# Designing a minibinder for nucleoid-associated protein CLV33_10231

The surface that this binder covers on nucleoid-associated protein CLV33_10231 is rich in methionine and largely nonpolar. It spans the target's N-terminal helix, part of a later helix and the loop near its C-terminus.

Target sequence: MFGDMMSMMGKLKETQKRVEETKRRLDKVLVDEESNDGKLKITLTANRTIKSIEIDDELLEDKEQLEDYLILTLNKAIAKATKVNETELAAVAKEGMPNIPGMDMFK

Starting binder, 68 residues forming two helices joined by a loop: MSRRERRYLLEAKLYEQFAREARRRLEELEDDGDDDDALALILRWYIAVAEIRRREMLEAARREARRS

Backbone model:
């Protein structure tokens, strides 16, 4: 009986530690995205910190066009990085929540 | 009260205390405005497990009390 409660405490602490370790690791995971024609390229972390922006010289000729490219490509990049972030953190959390006999996860 | 009944009641109290501490941590996450979905999900899961186990211990204590 003591083993069951102490096991739960240990598993919770271990899982919390793994989630925090994964958050730190995601700062080093790079995600690349680009405009459809490749003239604007963005690299950011899976925690959505922008690392680089590469702009083709043709985009510098039209301010409004560059602004439109930035809006579309940045939003696409943020969505892609967010999906990587959520997928990684969900997987770690699920590893810490094993099925328990008598517990119905679908209800 | 038998030794088994007392043990079951003690374990139910321990699960109650575990759930209370986990709830406090969940409230701290929500108050900080840092909506950490992964940690919140984990805490809610273990709170639910602890509540189930607490009820099982209370039921076992009731069964033990009826044996005499």
């Amino acid at each position: 009986m003591f083993g069951d409660m102490m096991s739960m405490m240990g598993k919770l602490k271990e899982t919390q530690k793994r989630v925090e370790e994964t958050k730190r690791r995601l700062d080093k995971v790079l995600v690349d995205e680009e405009s459809n024609d490749g003239k604007l390229k963005i690299t950011l972390t899976a925690n959505r910190t922008i690392k680089s922006i590469e702009i083709d010289d043709e985009l510098l000729e039209d301010k409004e066009q560059l602004e439109d490219y930035l809006i579309l490509t940045l939003n696409k990049a943020i969505a892609k990085a967010t999906k990587v972030n959520e997928t990684e953190l969900a997987a770690v959390a699920k590893e810490g929540m094993p099925n328990i006999p008598g517990m119905d996860m679908f209800k | 009260m038998s030794r088994r009944e007392r043990r079951y009641l003690l374990e139910a109290k321990l699960y109650e205390q575990f759930a209370r501490e986990a709830r406090r941590r969940l409230e701290e996450l929500e108050d900080d405005g840092d909506d950490d979905d992964a940690l919140a999900l984990i805490l809610r899961w273990y709170i639910a497990v602890a509540e189930i186990r607490r009820r099982e211990m209370l039921e076992a204590a009731r069964r033990e009390a009826r044996r005499s």

The structures and binding outcomes described here are all computed predictions, with no affinity measurements behind them. Each variant makes one or two swaps in the working design, meaning the best binder so far. Swaps are carried forward only when the variant is predicted to be better.

## Q17R + D35G

What happens with arginine in helix 1 and glycine in the loop?

Prediction: Binding is expected to stay about the same. Neither position holds a steady contact with the target before or after, which may explain the indifference. The starting binder remains the working design.

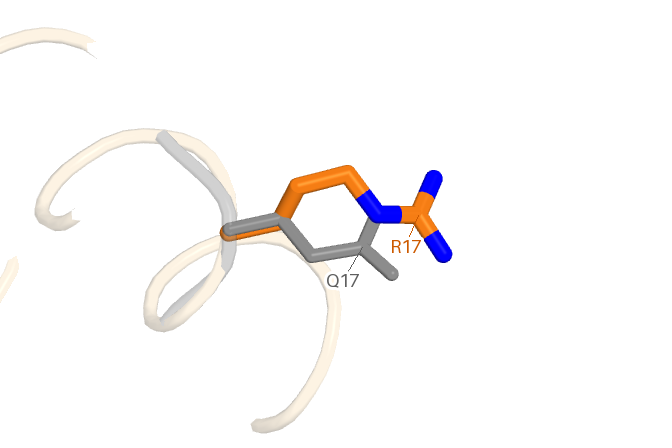
Q17R, with the old side chain gray and the new one orange; target residues, blue in close-ups, are too distant to appear here. These views use one predicted model apiece and draw its polar contacts as dashes; only those that persist from model to model count as bonds in the text.

## V49A

What does trimming a helix 2 valine to alanine do?

Prediction: The swap is predicted to improve binding. Valine rests against target M8, I100 and M103, which alanine only grazes. New contacts form elsewhere: binder Y15 with target D4, binder W45 with target F106, and binder I52 with target I100. The smaller side chain may let the surrounding surfaces settle together. V49A enters the working design.

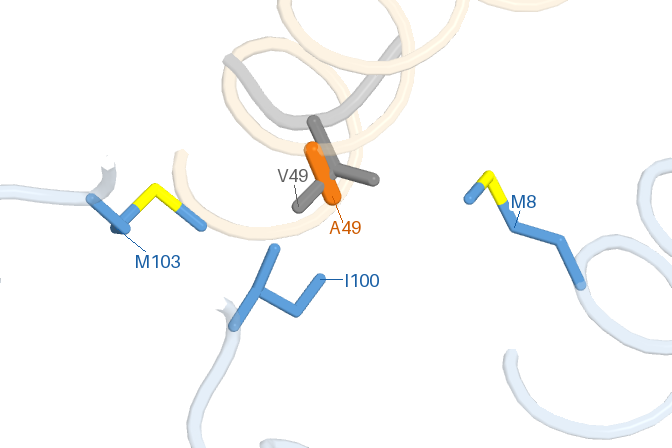
V49A beside target M8, I100 and M103.

## I52M

How does flexible methionine compare with branched isoleucine in helix 2?

Prediction: The modelled interface is about as good as before. Methionine keeps isoleucine's contacts with target I100 and M103 but loses G102. Either nonpolar side chain seems to suit this loop, and the working design retains isoleucine.

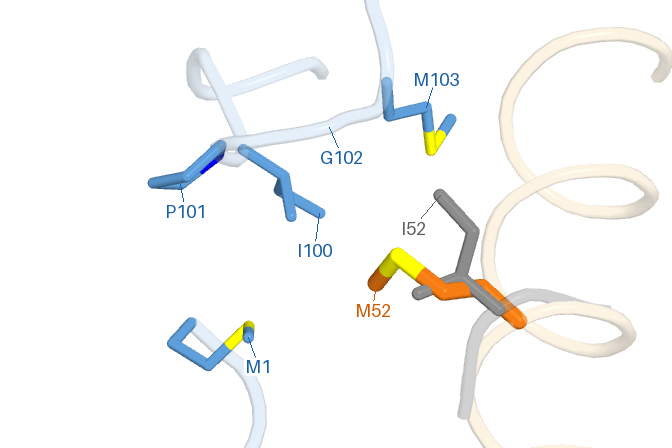
I52M with target M1, I100, P101, G102 and M103.

## Y15M

What follows when a helix 1 tyrosine becomes methionine?

Prediction: Expected affinity hardly changes. Methionine still lies against target D4, M5 and M8, though tyrosine's hydrogen bond to the M5 backbone is gone. Covering this patch may matter more than making that bond. Tyrosine stays.

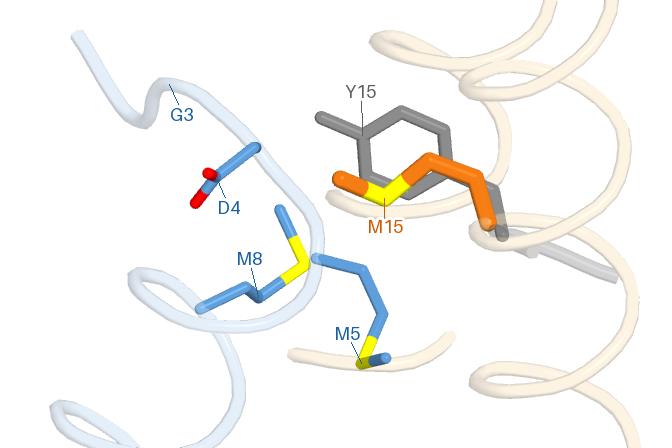
Y15M near target G3, D4, M5 and M8.

## E11D + Y15N

How do two shorter, polar side chains fare in helix 1?

Prediction: The pair is predicted to impair binding severely. Aspartate loses glutamate's faint contact with target M1. Asparagine only skims target M5 and M8, giving up tyrosine's close fit and hydrogen bond. Uncovering those methionines is a plausible cause, although the swaps are not tested separately. Neither is kept.

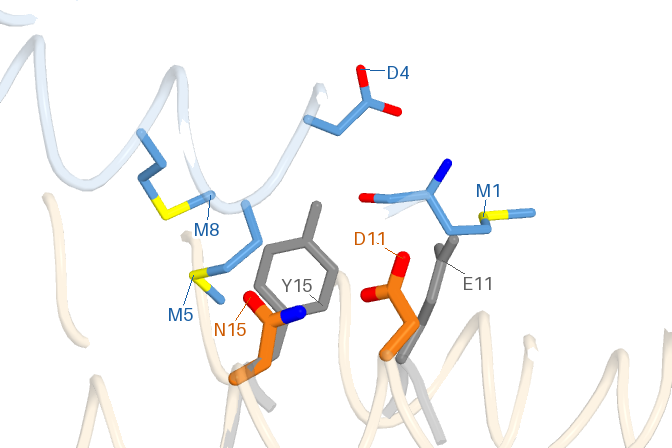
Y15N and E11D with target M1, D4, M5 and M8.

## L41W + A48G

What if helix 2 gains bulk at one site and sheds it at another?

Prediction: Binding is predicted to hold roughly level. Leucine meets target M97 and F106, whereas tryptophan spreads over A90, A93, K94 and M97. Glycine loosens alanine's contact with target M103. A gain may offset a loss, or both may be unimportant. The working design is unchanged.

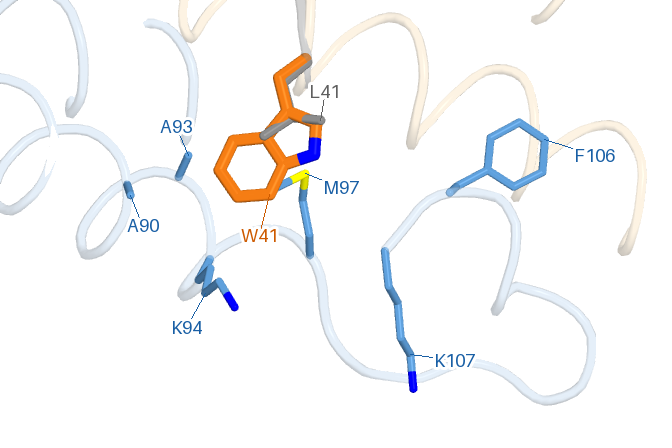
L41W among target A90, A93, K94, M97, F106 and K107.

## L14F + Y46D

What comes of phenylalanine in helix 1 with aspartate in helix 2?

Prediction: This combination is expected to hurt badly, and the binder can no longer be placed reliably. Beforehand, binder L14 touches target F2 and M5, while binder Y46 nestles against target M8, K11 and L12 and hydrogen-bonds to the G96 backbone. A short, charged aspartate probably cannot replace that ring, but phenylalanine may share the blame. Both swaps are dropped.

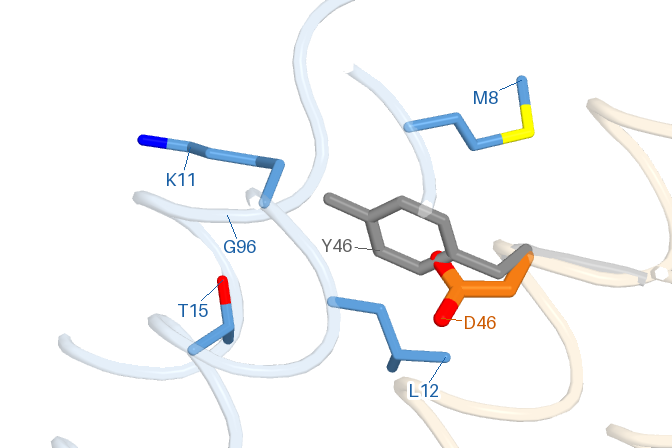
Y46D laid onto the earlier design's pose, with target M8, K11, L12, T15 and G96.

## R44L

What is the effect of exchanging a helix 2 arginine for leucine?

Prediction: The exchange is expected to reduce affinity. Leucine sits more firmly against target F106 than arginine does, but binder I52 loses target I100. Closer nonpolar contact at one point may disturb the fit further along the target loop. Arginine stays.

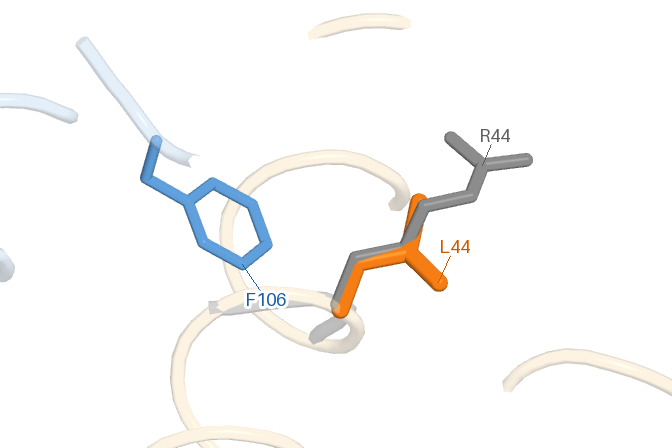
R44L next to target F106.

## W45A

What happens when the helix 2 tryptophan becomes alanine?

Prediction: The modelled interface deteriorates sharply. Tryptophan spans target M97, P98, I100, M103 and F106, while the alanine variant has no trustworthy bound arrangement. The broad ring likely gathers this nonpolar loop around itself, which a methyl group cannot do. The working design keeps tryptophan.

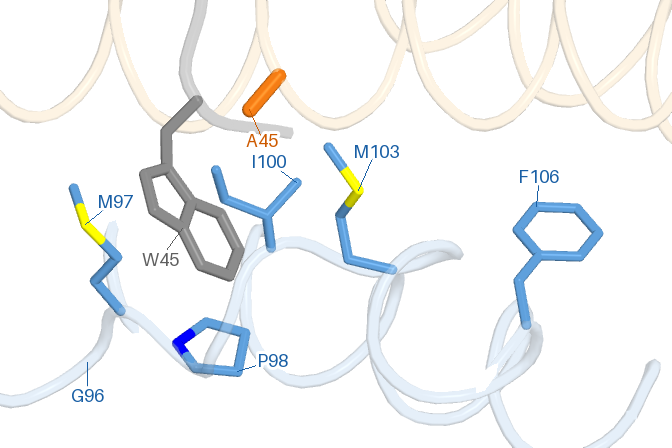
W45A with target G96, M97, P98, I100, M103 and F106.

## L43Y + R53E

How do an aromatic ring and a charge reversal in helix 2 play out?

Prediction: Together they are predicted to boost binding. Tyrosine preserves leucine's contact with target L12 and also reaches target Q16, forming a hydrogen bond with it. Glutamate stays at the fringe of target M8 and loses arginine's glancing contact with target D4. A ring tipped with a hydroxyl plausibly suits the neighboring leucine and glutamine, but neither swap can be credited alone. Both join V49A in the working design.

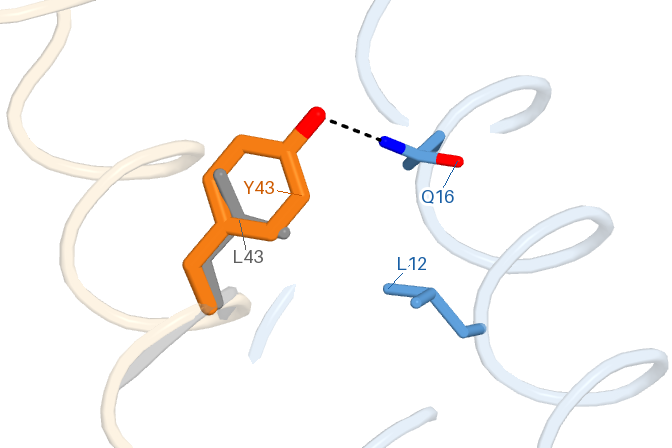
L43Y beside target L12 and Q16.

## R7L + A50I

What does adding nonpolar character to both helices do?

Prediction: The variant is predicted to diminish binding greatly. Binder position 7 has no lasting target contact with either residue. Isoleucine presses on target M8, which alanine only brushes, and binder Y15 loses its hydrogen bonds to the target D4 and M5 backbone. The added bulk may nudge the target helix aside, though this pair alone cannot establish that. Neither swap is kept.

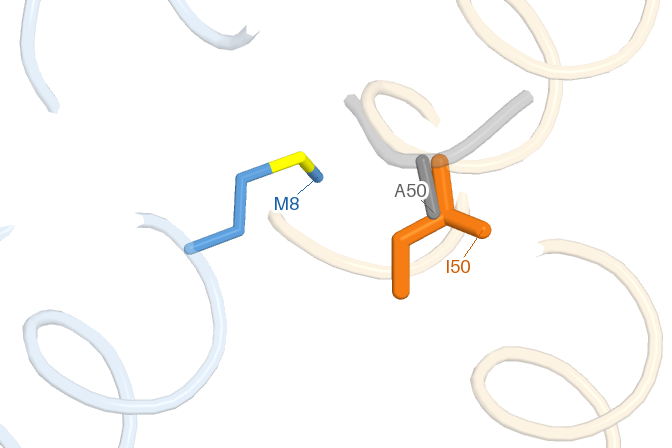
A50I against target M8.

## R25K + W45A

How does lysine in helix 1 combine with alanine at binder position 45?

Prediction: The pair is expected to reduce affinity steeply. Binder position 25 makes no steady contact either way. Alanine retains target M97 and P98 but loses I100, M103 and F106. Given the earlier result for W45A alone, the missing ring is the likely cause. The variant is set aside.

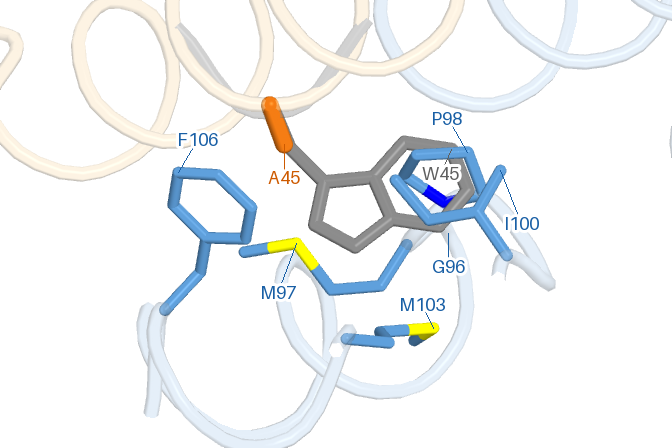
W45A near target G96, M97, P98, I100, M103 and F106.

## L14V

What changes when a helix 1 leucine is shortened to valine?

Prediction: Valine is expected to hurt. Both side chains meet target M5, but binder Y15 loses its hydrogen bond to the target D4 backbone. Valine branches close to the main chain and is less at home in helices, so it may shift its neighbor. Leucine stays.

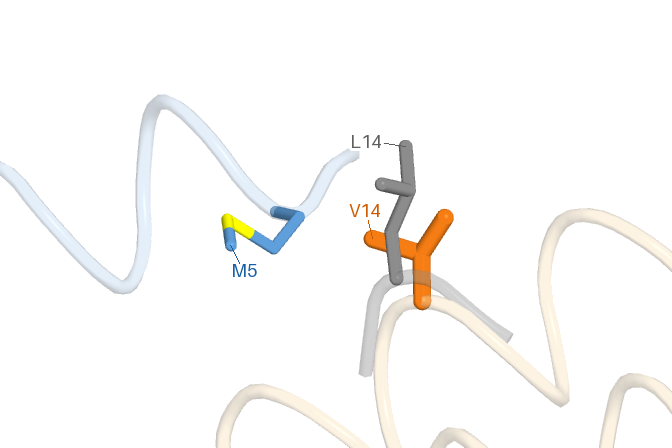
L14V beside target M5.

## E11F + Y43S

What results from adding a ring to helix 1 and removing one from helix 2?

Prediction: The modelled interface deteriorates greatly. Phenylalanine trades glutamate's light contact with target M5 for a firmer one with F2. Serine loses target L12 and the hydrogen bond to Q16, and binder Y15 parts from target D4. Either swap could contribute, and neither is carried forward.

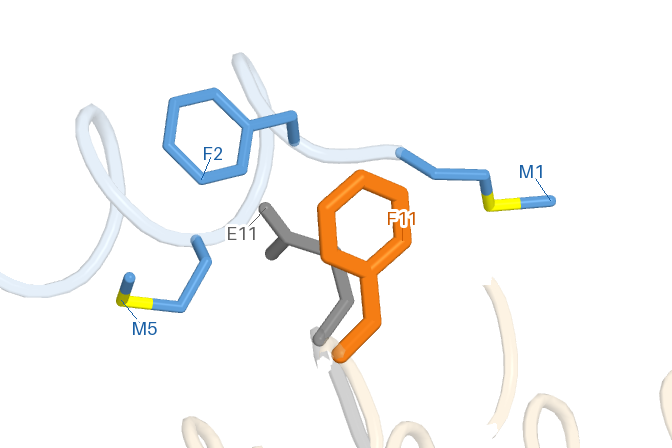
E11F with target M1, F2 and M5.

## W45A

How does this swap fare alone, now that the working design includes L43Y + R53E?

Prediction: It is again predicted to impair binding severely. No dependable pose emerges without tryptophan's contacts along the target loop from M97 to F106. The added swaps apparently cannot compensate, so tryptophan remains.

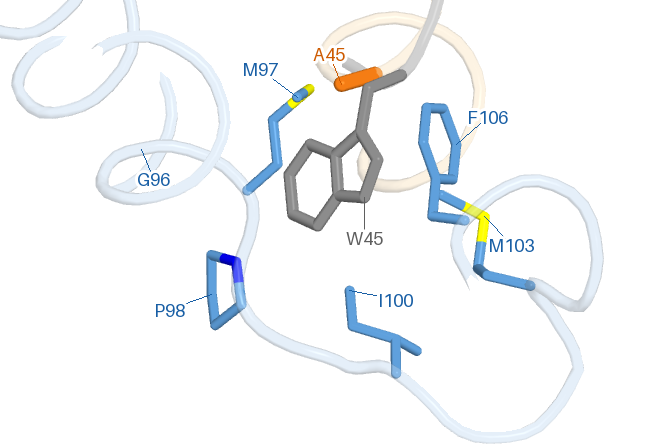
W45A laid onto the earlier design's pose, with target G96, M97, P98, I100, M103 and F106.

## R7L + D34E

What about leucine in helix 1 with a longer acid in the loop?

Prediction: Little change in binding is expected. Neither position engages the target steadily, before or after. Since R7L is tolerated here, A50I becomes the likelier cause of the large loss with R7L + A50I. The working design stands.

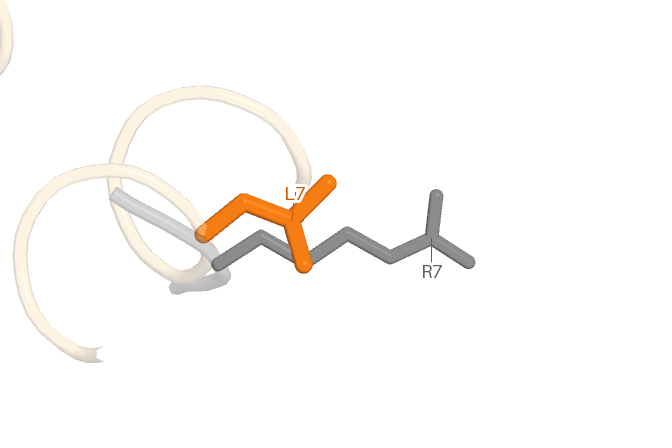
R7L, with no target residue near enough to draw.

## W45M

How does methionine compare with tryptophan at binder position 45?

Prediction: Methionine is predicted to diminish binding sharply. It keeps target M97, P98 and M103 and adds M105, but loses I100 and F106. Binder L41 also loses target F106, and binder Y15 loses target D4. Nonpolar character alone seems insufficient, suggesting that the ring's breadth and rigidity matter. The swap is dropped.

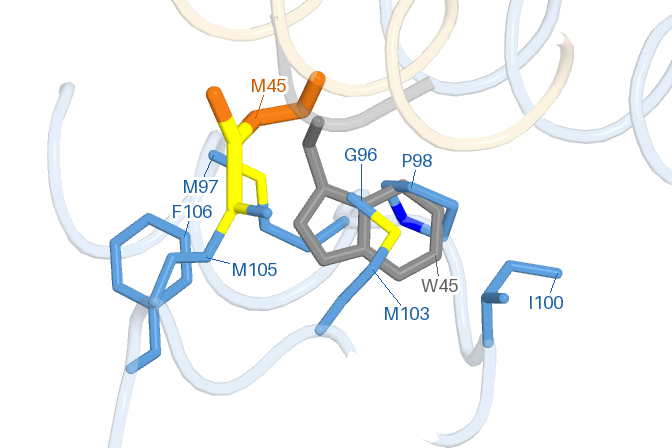
W45M among target G96, M97, P98, I100, M103, M105 and F106.

## D34E

What does lengthening the loop aspartate do by itself?

Prediction: Computed binding is essentially unchanged. Aspartate has no steady target partner, and glutamate only just reaches target K23. Their opposite charges probably meet too loosely to matter. The swap is not kept.

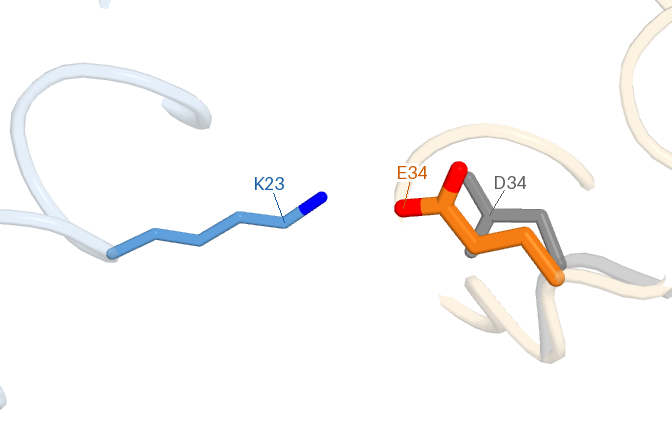
D34E near target K23.

## The final design

The best design overall carries V49A + L43Y + R53E. It is predicted to bind far better than the starting binder, and its interface is modelled with confidence.

Final sequence: MSRRERRYLLEAKLYEQFAREARRRLEELEDDGDDDDALALIYRWYIAAAEIERREMLEAARREARRS

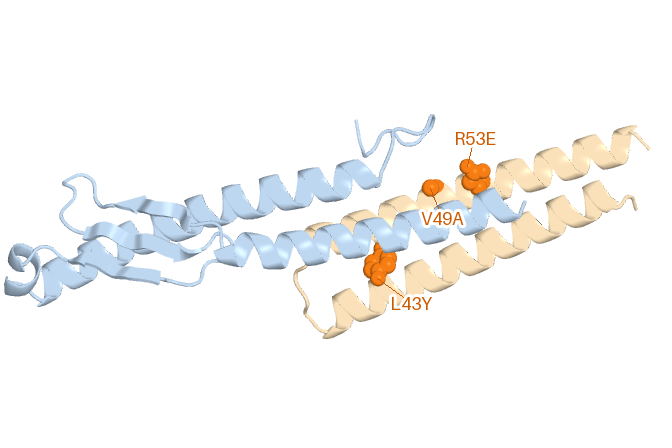
The final complex, with the target pale blue, the binder pale orange and side chains that differ from the start as orange spheres.

## What this target wants from a binder

The predictions favor large aromatic side chains with small residues nearby. The clearest preference is for binder W45 against the target's nonpolar C-terminal loop, where alanine and methionine both fall far short. Binder Y46 bridges the target's first helix and the G96 backbone, while binder Y43 meets target L12 and Q16. Support for both tyrosines, as for binder E53, comes only from paired swaps.

In binder helix 1, L14, Y15 and F18 cover the target's N-terminal methionines. The models prefer leucine to valine at position 14 and accept tyrosine or methionine at 15, while position 18 is untested. In helix 2, they favor alanine at 49 and probably at 50, and accept isoleucine or methionine at 52.

The predictions argue against replacing interface rings with short polar side chains, crowding target M8, or putting leucine in place of binder R44. The swaps tried in the binder's loop offer no expected gain. A new contact is best judged by what happens around it, since closer packing at one position can come with losses elsewhere.